The target is the Microcin J25-processing protein McjB C-terminal domain-containing protein from Sphingomonas.

Target sequence: MPFRTLCLQQAIAARTMLARRGINSVLHLGVRDPTDTALETHAWLDVGGLNVTGYPIDPALIEVGHFV

Starting antibody Fv, numbered sequentially along its heavy (H:) and light (L:) chains: VH: QVQLQESGPGLVKPSQTLSLTCSFSGFSLSTRAIGVGWIRQPSGKGLEWLAYIGYGDYTEYNPSLKSRLTISKDTSKNQVSLKITSVTAADTAVYFCARDYLLIYDYWGQGTLVTVSS VL: DIQMTQSTSSLSASVGDRVTITCRASQRVDNFLAWYQQKPGKAVKLLIYYASNLQSGVPSRFSGSGSGTDYTLTISSLQQEDFATYFCQQSHSDLTTFGQGTKLEIK

A model of the two together, with the target as the first chain:
């Protein structure tokens, strides 16, 4: 699972569609072990804690940022 | 406890305006994550999306039908209305309203048949 | 416009069978795909949302998979109550569209 470009595209698309409807969402970014030679990333989206895209989340991921 | 129910005229003559009402309970259109859509199904055919209305008067329409459609809401009465002008036999269908929750139609009404006939 | 194609309009199966129903989108839909069950005289029922998430109250024998343009609904062991018509639906674009349906009939 070296690249999760589909998960970022999916989260951005959902966020855009929800924003047109006036629905605020939180976009999360996470990484797996940065000491691995292949940096693995993941993106997920929620609305008030409700899961929209990118779930379930691998518990080994470290959230490195989020956008409100 | 989320429930939706469609009501309509049953029979409409060609060229008239078809008016439909969706009455619902267990949720409110004052909630940002929630809207109501209309979907229809002609006999023996697939589902065709018609329109959506949500928070803050945001609306979406099926572009092939947009010139004939008007969706509106009364948030205090928990109702959504759809009007279709200049109906023809092609508008004969079962009409459903459904709750759109975060881009998903999670609860549907049972549908109401509308027949366009002289 | 994104067209959703269910290549099989009717499928016959027996109780206990594993059944798969396919849905293909004319463009990528990024897992904004839902599966619905329709029975005569009953409200349409949501089964699967965002391609693979099971709706609350839906039996675990139902599952969804796929990505990009190709999606499947699987019933792992068919029950008598599962004979119905199944529709896929994309919500990726401003125009929501449905597949034409796959009718699952008793063999």
């Amino acid at each position: 699972m070296p690249f999760r470009t589909l998960c970022l595209q999916q989260a951005i698309a959902a966020r855009t569609m929800l924003a047109r409807r006036g629905i605020n969402s939180v976009l999360h970014l996470g990484v797996r072990d940065p000491t691995d030679t292949a940096l693995e990333t993941h993106a997920w989206l929620d609305v008030g804690g409700l899961n929209v895209t990118g779930y379930p989340i691998d518990p080994a991921l470290i959230e490195v940022g989020h956008f409100v | 406890q989320v429930q939706l129910q469609e009501s309509g005229p049953g029979l409409v003559k060609p060229s008239q305006t078809l008016s439909l009402t969706c009455s619902f309970s267990g949720f409110s259109l004052s909630t940002r994550a929630i809207g109501v859509g209309w979907i229809r199904q002609p006999s023996g055919k697939g589902l065709e999306w018609l329109a959506y209305i949500g928070y803050g008067d945001y609306t979406e329409y099926n572009p092939s039908l947009k010139s004939r459609l008007t969706i509106s809401k009364d948030t205090s009465k928990n109702q959504v209305s759809l009007k279709i002008t200049s109906v023809t036999a092609a508008d004969t269908a079962v009409y459903f309203c459904a709750r759109d929750y975060l881009l998903i139609y999670d609860y549907w009404g049972q549908g109401t048949l509308v027949t366009v006939s002289s | 416009d994104i067209q959703m194609t269910q290549s099989t309009s009717s499928l016959s199966a027996s109780v206990g069978d594993r059944v798969t129903i396919t849905c293909r989108a004319s463009q990528r839909v990024d897992n904004f795909l839902a599966w619905y069950q329709q029975k005569p005289g009953k409200a349409v029922k949501l089964l699967i949302y965002y391609a693979s998430n099971l709706q609350s109250g839906v039996p675990s024998r139902f599952s969804g998979s796929g990505s990009g343009t190709d999606y499947t609904l699987t019933i792992s062991s068919l029950q008598q109550e599962d004979f119905a018509t199944y529709f896929c639906q994309q919500s990726h674009s401003d125009l929501t569209t449905f597949g034409q349906g796959t009718k699952l009939e008793i063999k």

All structures and outcomes here are computed predictions, and none has been tested experimentally.

The first variant combines H:D100N and L:F32V. H:Asp100 forms a salt bridge with target Arg21, while L:Phe32 lies against target Gln10, Ala13, Ala14, Met17 and Thr53. With these replacements, the binder's predicted hold on the target loosens, and the starting design remains the current lead. No reliable binding geometry emerges. Losing the charge or shrinking the ring to a short, branched side chain could each be responsible.

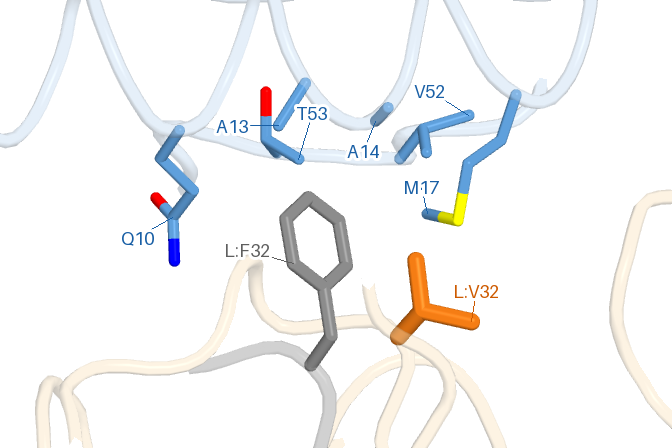
L:F32V, with the old side chain gray, the new one orange, and target residues including Gln10, Ala13, Ala14 and Met17 blue. These views use one predicted model apiece and draw its polar contacts as dashes; the text counts only contacts that most of the models share.

H:L103F enlarges a CDR-H3 leucine that touches target Met17, Leu18 and Arg21. In the modelled complex, this variant binds about as favorably as the current lead and is not kept. The ring meets the same residues, while L:Phe32 loses touch with target Gln10. The extra bulk seems to buy nothing.

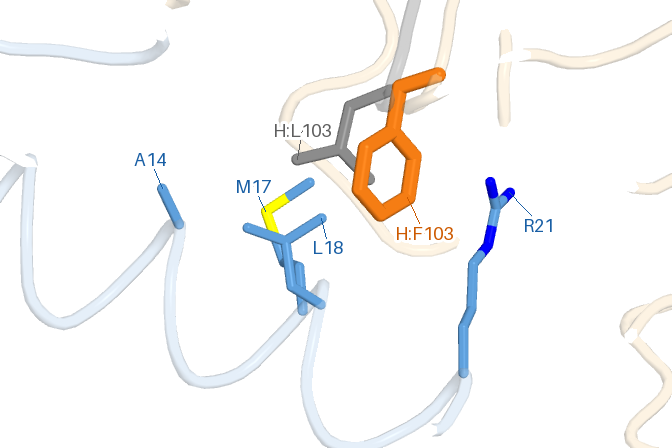
H:L103F beside target Ala14, Met17, Leu18 and Arg21.

H:G56R replaces a CDR-H2 glycine that has no consistent contact with the target. The variant shows better predicted binding and becomes the current lead. The arginine makes no lasting contact either, so the contacts do not explain the gain. An effect on loop shape or overall charge is possible.

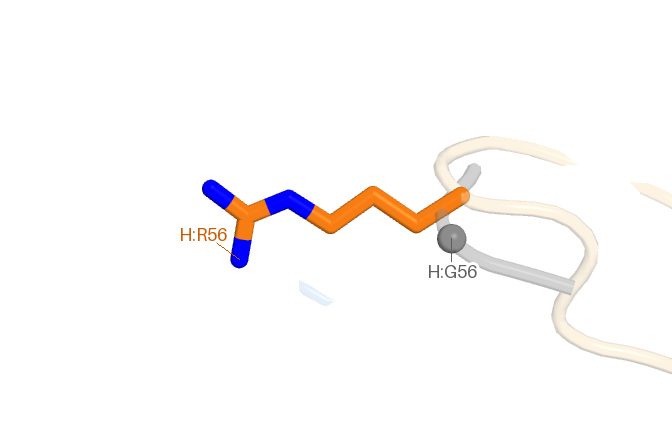
H:G56R, with no target residue near enough to draw.

Consider H:Y55N with H:Y101R. H:Tyr55 only grazes target Arg21 and Gly22, while H:Tyr101 rests on target Leu50. The pair worsens predicted binding and is dropped. The complex is too uncertain to read new contacts from. Arginine may be a poorer neighbor for leucine than an aromatic ring is, but either replacement could be the cause.

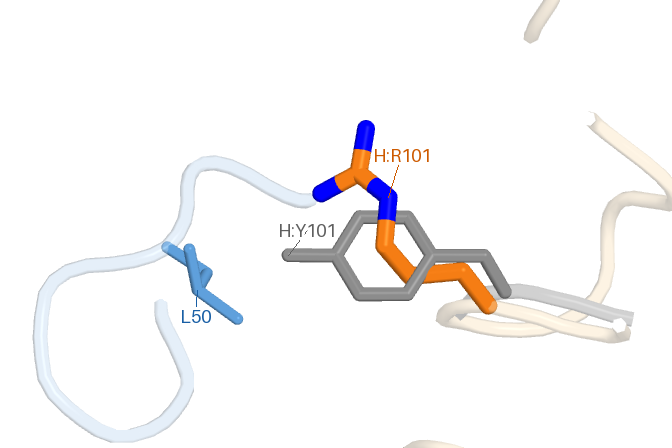
H:Y101R next to target Leu50.

H:L102F changes the CDR-H3 leucine that sits against target Val47 and Leu50, both strand residues. With this replacement alone, the computed hold loosens, so the current lead stands. The binder has no dependable placement. Phenylalanine suits a hydrophobic patch chemically, so the difficulty may lie in fitting a larger side chain into the interface as it stands.

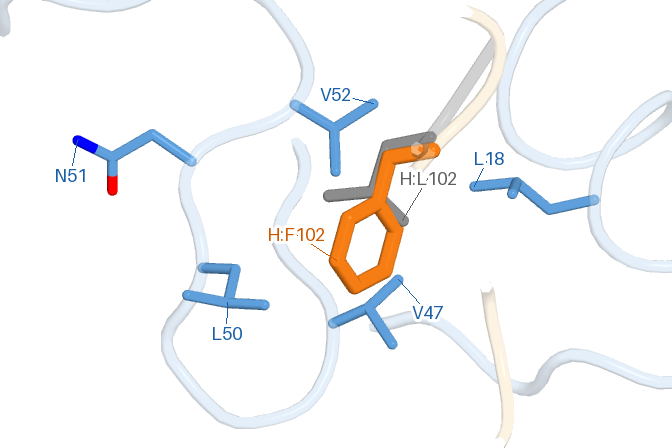
H:L102F among target Leu18, Val47, Leu50 and Val52.

Next come H:Y55P and H:D100R, replacing the tyrosine that skims target Arg21 and Gly22 and the aspartate paired with that arginine. The variant is modelled to bind less favorably than the current lead and is set aside. Its contacts cannot be assigned with confidence. Turning a salt bridge into a meeting of positive charges is a likely cost, though proline could also distort CDR-H2.

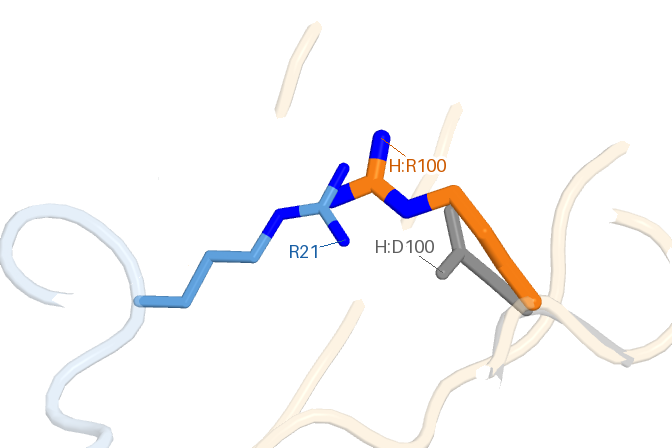
H:D100R near target Arg21, with the variant laid onto the earlier design's pose.

H:L102F is now paired with L:H92F. The leucine contacts target Val47 and Leu50, and the CDR-L3 histidine just brushes target Met17. This variant shows poorer predicted binding and is not carried forward. H:Phe102 adds target Val52 and L:Phe92 reaches target Ala13, but H:Leu103 loses target Ala14 and L:Asp30 loses target Leu6. The rings may gain local contact at the expense of the fit elsewhere.

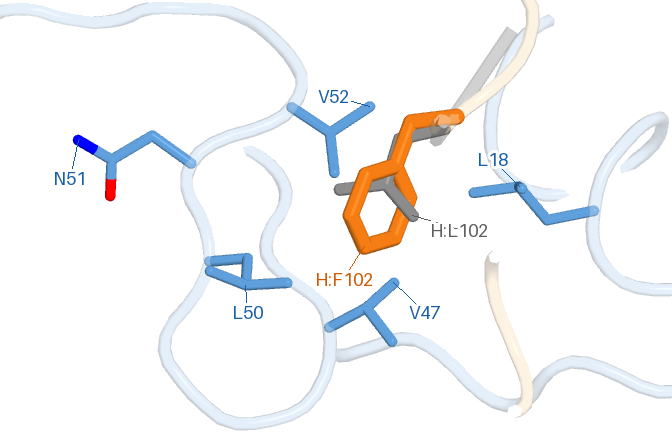
H:L102F in this double variant, with target Leu18, Val47, Leu50 and Val52.

Take H:E60N together with H:L103I. H:Glu60 forms a salt bridge with target Arg21, and in the current lead H:Leu103 nestles against target Ala14, Met17, Leu18 and Arg21. The combination is expected to worsen binding and is discarded. No trustworthy pose results. Removing an acid near the arginine could hurt, as could moving the leucine's branch point closer to the backbone.

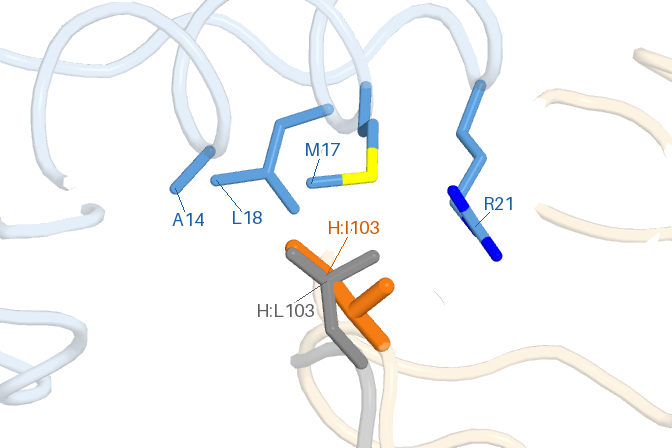
H:L103I facing target Ala14, Met17, Leu18 and Arg21.

H:L103D puts an acid in place of that same leucine, and L:D30L replaces an aspartate that touches target Leu6 and makes a backbone hydrogen bond to target Gln10. With both, the predicted hold weakens, and neither is kept. H:Asp103 gains a salt bridge with target Arg21 but gives up target Ala14, Met17 and Leu18. L:Leu30 retains the hydrogen bond and lies along target Leu6, Gln9 and Gln10. These gains probably cannot repay the lost hydrophobic packing.

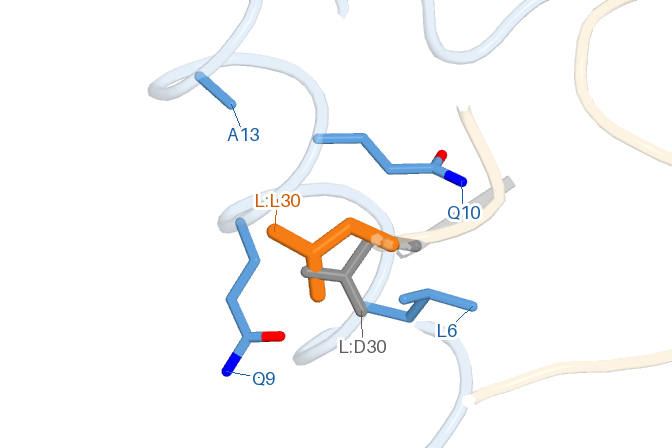
L:D30L alongside target Leu6, Gln9, Gln10 and Ala13.

L:S91A removes the hydroxyl from a CDR-L3 serine in marginal contact with target Met17. In the computed complex, the variant binds about as well as the current lead, which stays in place. Alanine is just as peripheral, and L:Asp30 loses its backbone hydrogen bond to target Gln10. The hydroxyl appears to matter little.

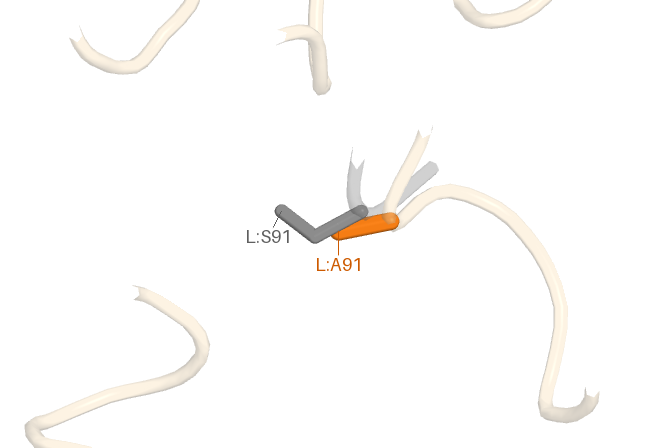
L:S91A, with no target residue within drawing range.

Another variant joins H:L102F to L:F32L. H:Leu102 touches target Val47 and Leu50, while L:Phe32 covers target Gln10, Ala13, Ala14, Met17 and Thr53. It shows far better predicted binding and becomes the current lead. H:Phe102 now spans target Leu18, Val47, Leu50 and Val52, and L:Leu32 sits on just the helical alanines.

The surrounding interface shifts too. H:Arg32 trades its hydrogen bond to the target Gly22 backbone for contact with target Val47, L:Asp30 reaches target Gln9, and L:Asn31 gains a backbone hydrogen bond to target Gln10. H:Glu60 loses its salt bridge and H:Tyr101 leaves target Leu50. Since H:L102F alone is unfavorable, L:F32L makes the difference in this background, perhaps by letting the binder settle so that the heavy-chain ring fits. L:F32L by itself is untested.

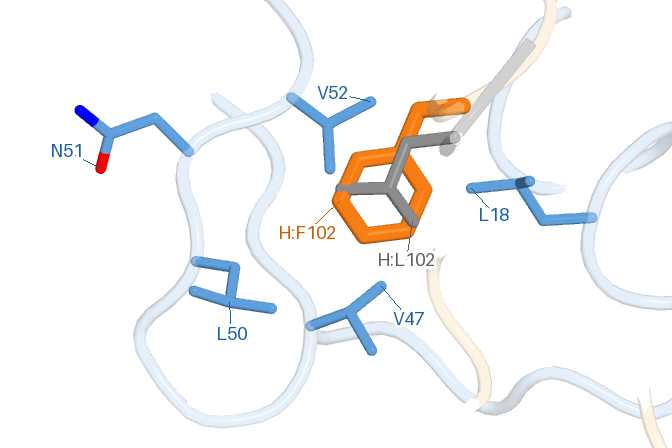
H:L102F in the variant carrying L:F32L, with target Leu18, Val47, Leu50 and Val52.

Consider H:D100E, which lengthens the acid paired with target Arg21 by one methylene. It worsens predicted binding, so aspartate stays. Glutamate still forms the salt bridge, leaving no obvious explanation in the contacts. The longer, more flexible side chain may cost more to hold in position.

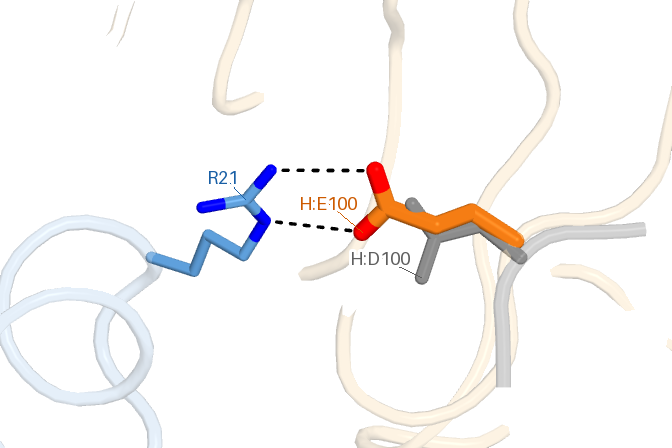
H:D100E beside target Arg21.

H:L103F is tried on the current lead, where the leucine contacts target Ala14, Met17 and Leu18. With the ring in place, the modelled hold loosens, and leucine is retained. H:Phe103 reaches target Arg21 but leaves target Ala14. Target Gln10 gains contact with L:Leu32 while losing its packing with L:Asn31 and its backbone hydrogen bond with L:Tyr50. Bulk that the starting design tolerates seems to disturb the light chain in this arrangement.

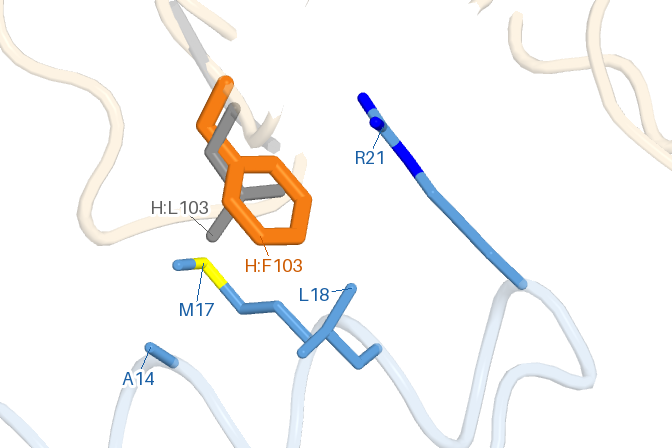
H:L103F surrounded by target Ala14, Met17, Leu18 and Arg21.

L:N31S and L:L32F change neighbors in CDR-L1. L:Asn31 lies against target Gln10 and makes a backbone hydrogen bond to it, and L:Leu32 covers target Ala13 and Ala14. The variant is computed to bind far less favorably than the current lead and is dropped. It finds no convincing pose. It restores phenylalanines at both L:32 and H:102, a pairing that fares poorly in earlier variants, although the serine may contribute too.

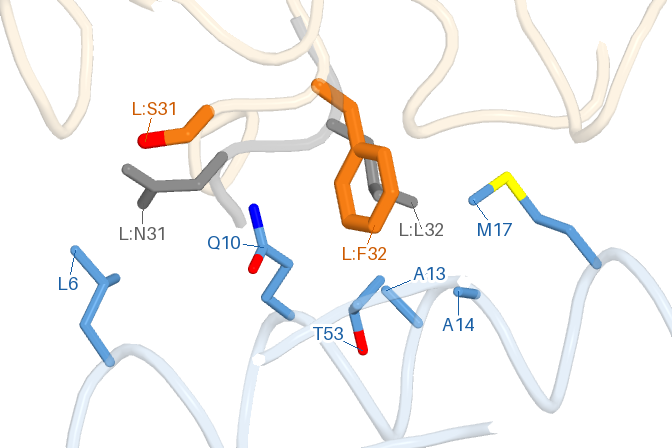
L:N31S and L:L32F near target Leu6, Gln10, Ala13, Ala14, Met17 and Thr53.

L:D30K and L:D94T remove two light-chain acids. L:Asp30 touches target Gln9 and Ala13, while L:Asp94 leans on target Arg20 and forms a salt bridge with it. The variant shows better predicted binding and becomes the current lead. Both new side chains keep the packing of their predecessors, and the salt bridge disappears, so the contacts do not account for the gain. That ion pair may be worth little, or the lysine may outweigh its loss.

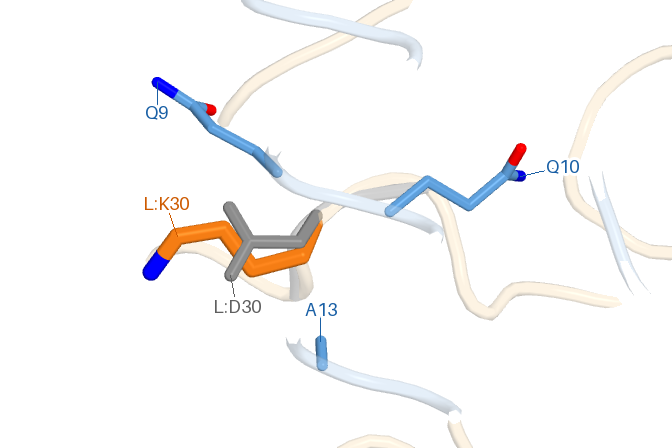
L:D30K next to target Gln9, Gln10 and Ala13.

Now take H:Y52R with H:F102H. H:Tyr52 rests against target Arg21 and hydrogen bonds to it, and H:Phe102 covers target Leu18, Val47, Leu50 and Val52. The pair greatly worsens predicted binding and is rejected. The binder cannot be placed reliably. Plausibly the new arginine repels target Arg21 and the polar histidine suits the hydrophobic patch poorly, but their effects cannot be separated.

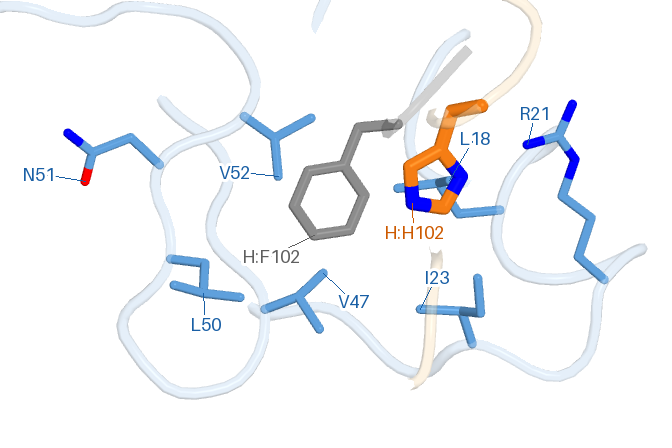
H:F102H, laid onto the earlier design's pose, with target residues including Leu18, Val47, Leu50 and Val52.

The best design overall carries H:G56R, H:L102F, L:D30K, L:F32L and L:D94T. It is predicted to bind far better than the start, with moderate confidence in the modelled interface.

Final sequence: VH: QVQLQESGPGLVKPSQTLSLTCSFSGFSLSTRAIGVGWIRQPSGKGLEWLAYIGYRDYTEYNPSLKSRLTISKDTSKNQVSLKITSVTAADTAVYFCARDYFLIYDYWGQGTLVTVSS VL: DIQMTQSTSSLSASVGDRVTITCRASQRVKNLLAWYQQKPGKAVKLLIYYASNLQSGVPSRFSGSGSGTDYTLTISSLQQEDFATYFCQQSHSTLTTFGQGTKLEIK

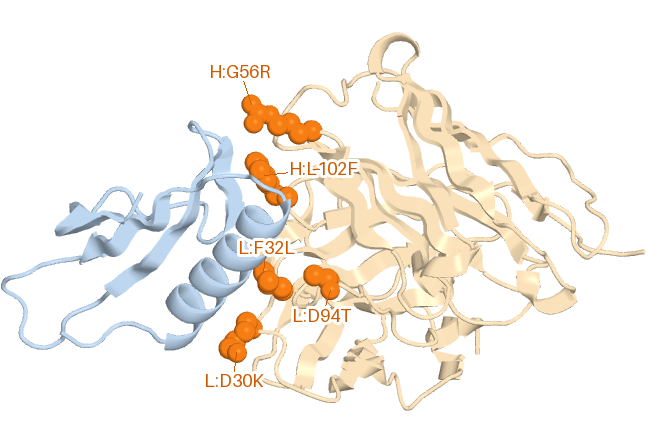
The whole final complex, with the target pale blue, the binder pale orange, and side chains that differ from the start as orange spheres.

Against this target, the predictions favor hydrophobic side chains whose sizes are matched to one another: phenylalanine at H:102 over target Leu18, Val47, Leu50 and Val52, leucine at H:103 against target Ala14, Met17 and Leu18, and leucine at L:32 over target Ala13 and Ala14. For target Arg21 they favor the short acid H:Asp100, with H:Tyr52 and H:Tyr58 alongside. Target Gln10 is held by backbone hydrogen bonds with L:Asn31 and L:Tyr50. H:Arg56 and the L:Lys30 and L:Thr94 pair are also favored, for unclear reasons.

The predictions argue against phenylalanine at both H:102 and L:32, and against a longer acid at H:100 or a ring at H:103 in the final arrangement. On the weaker evidence of double replacements, they also disfavor positive charge at H:52 or H:100 and polar side chains at H:102 or H:103. Salt bridges alone are a poor guide, since predicted binding improves in variants that lose those at H:60 and L:94.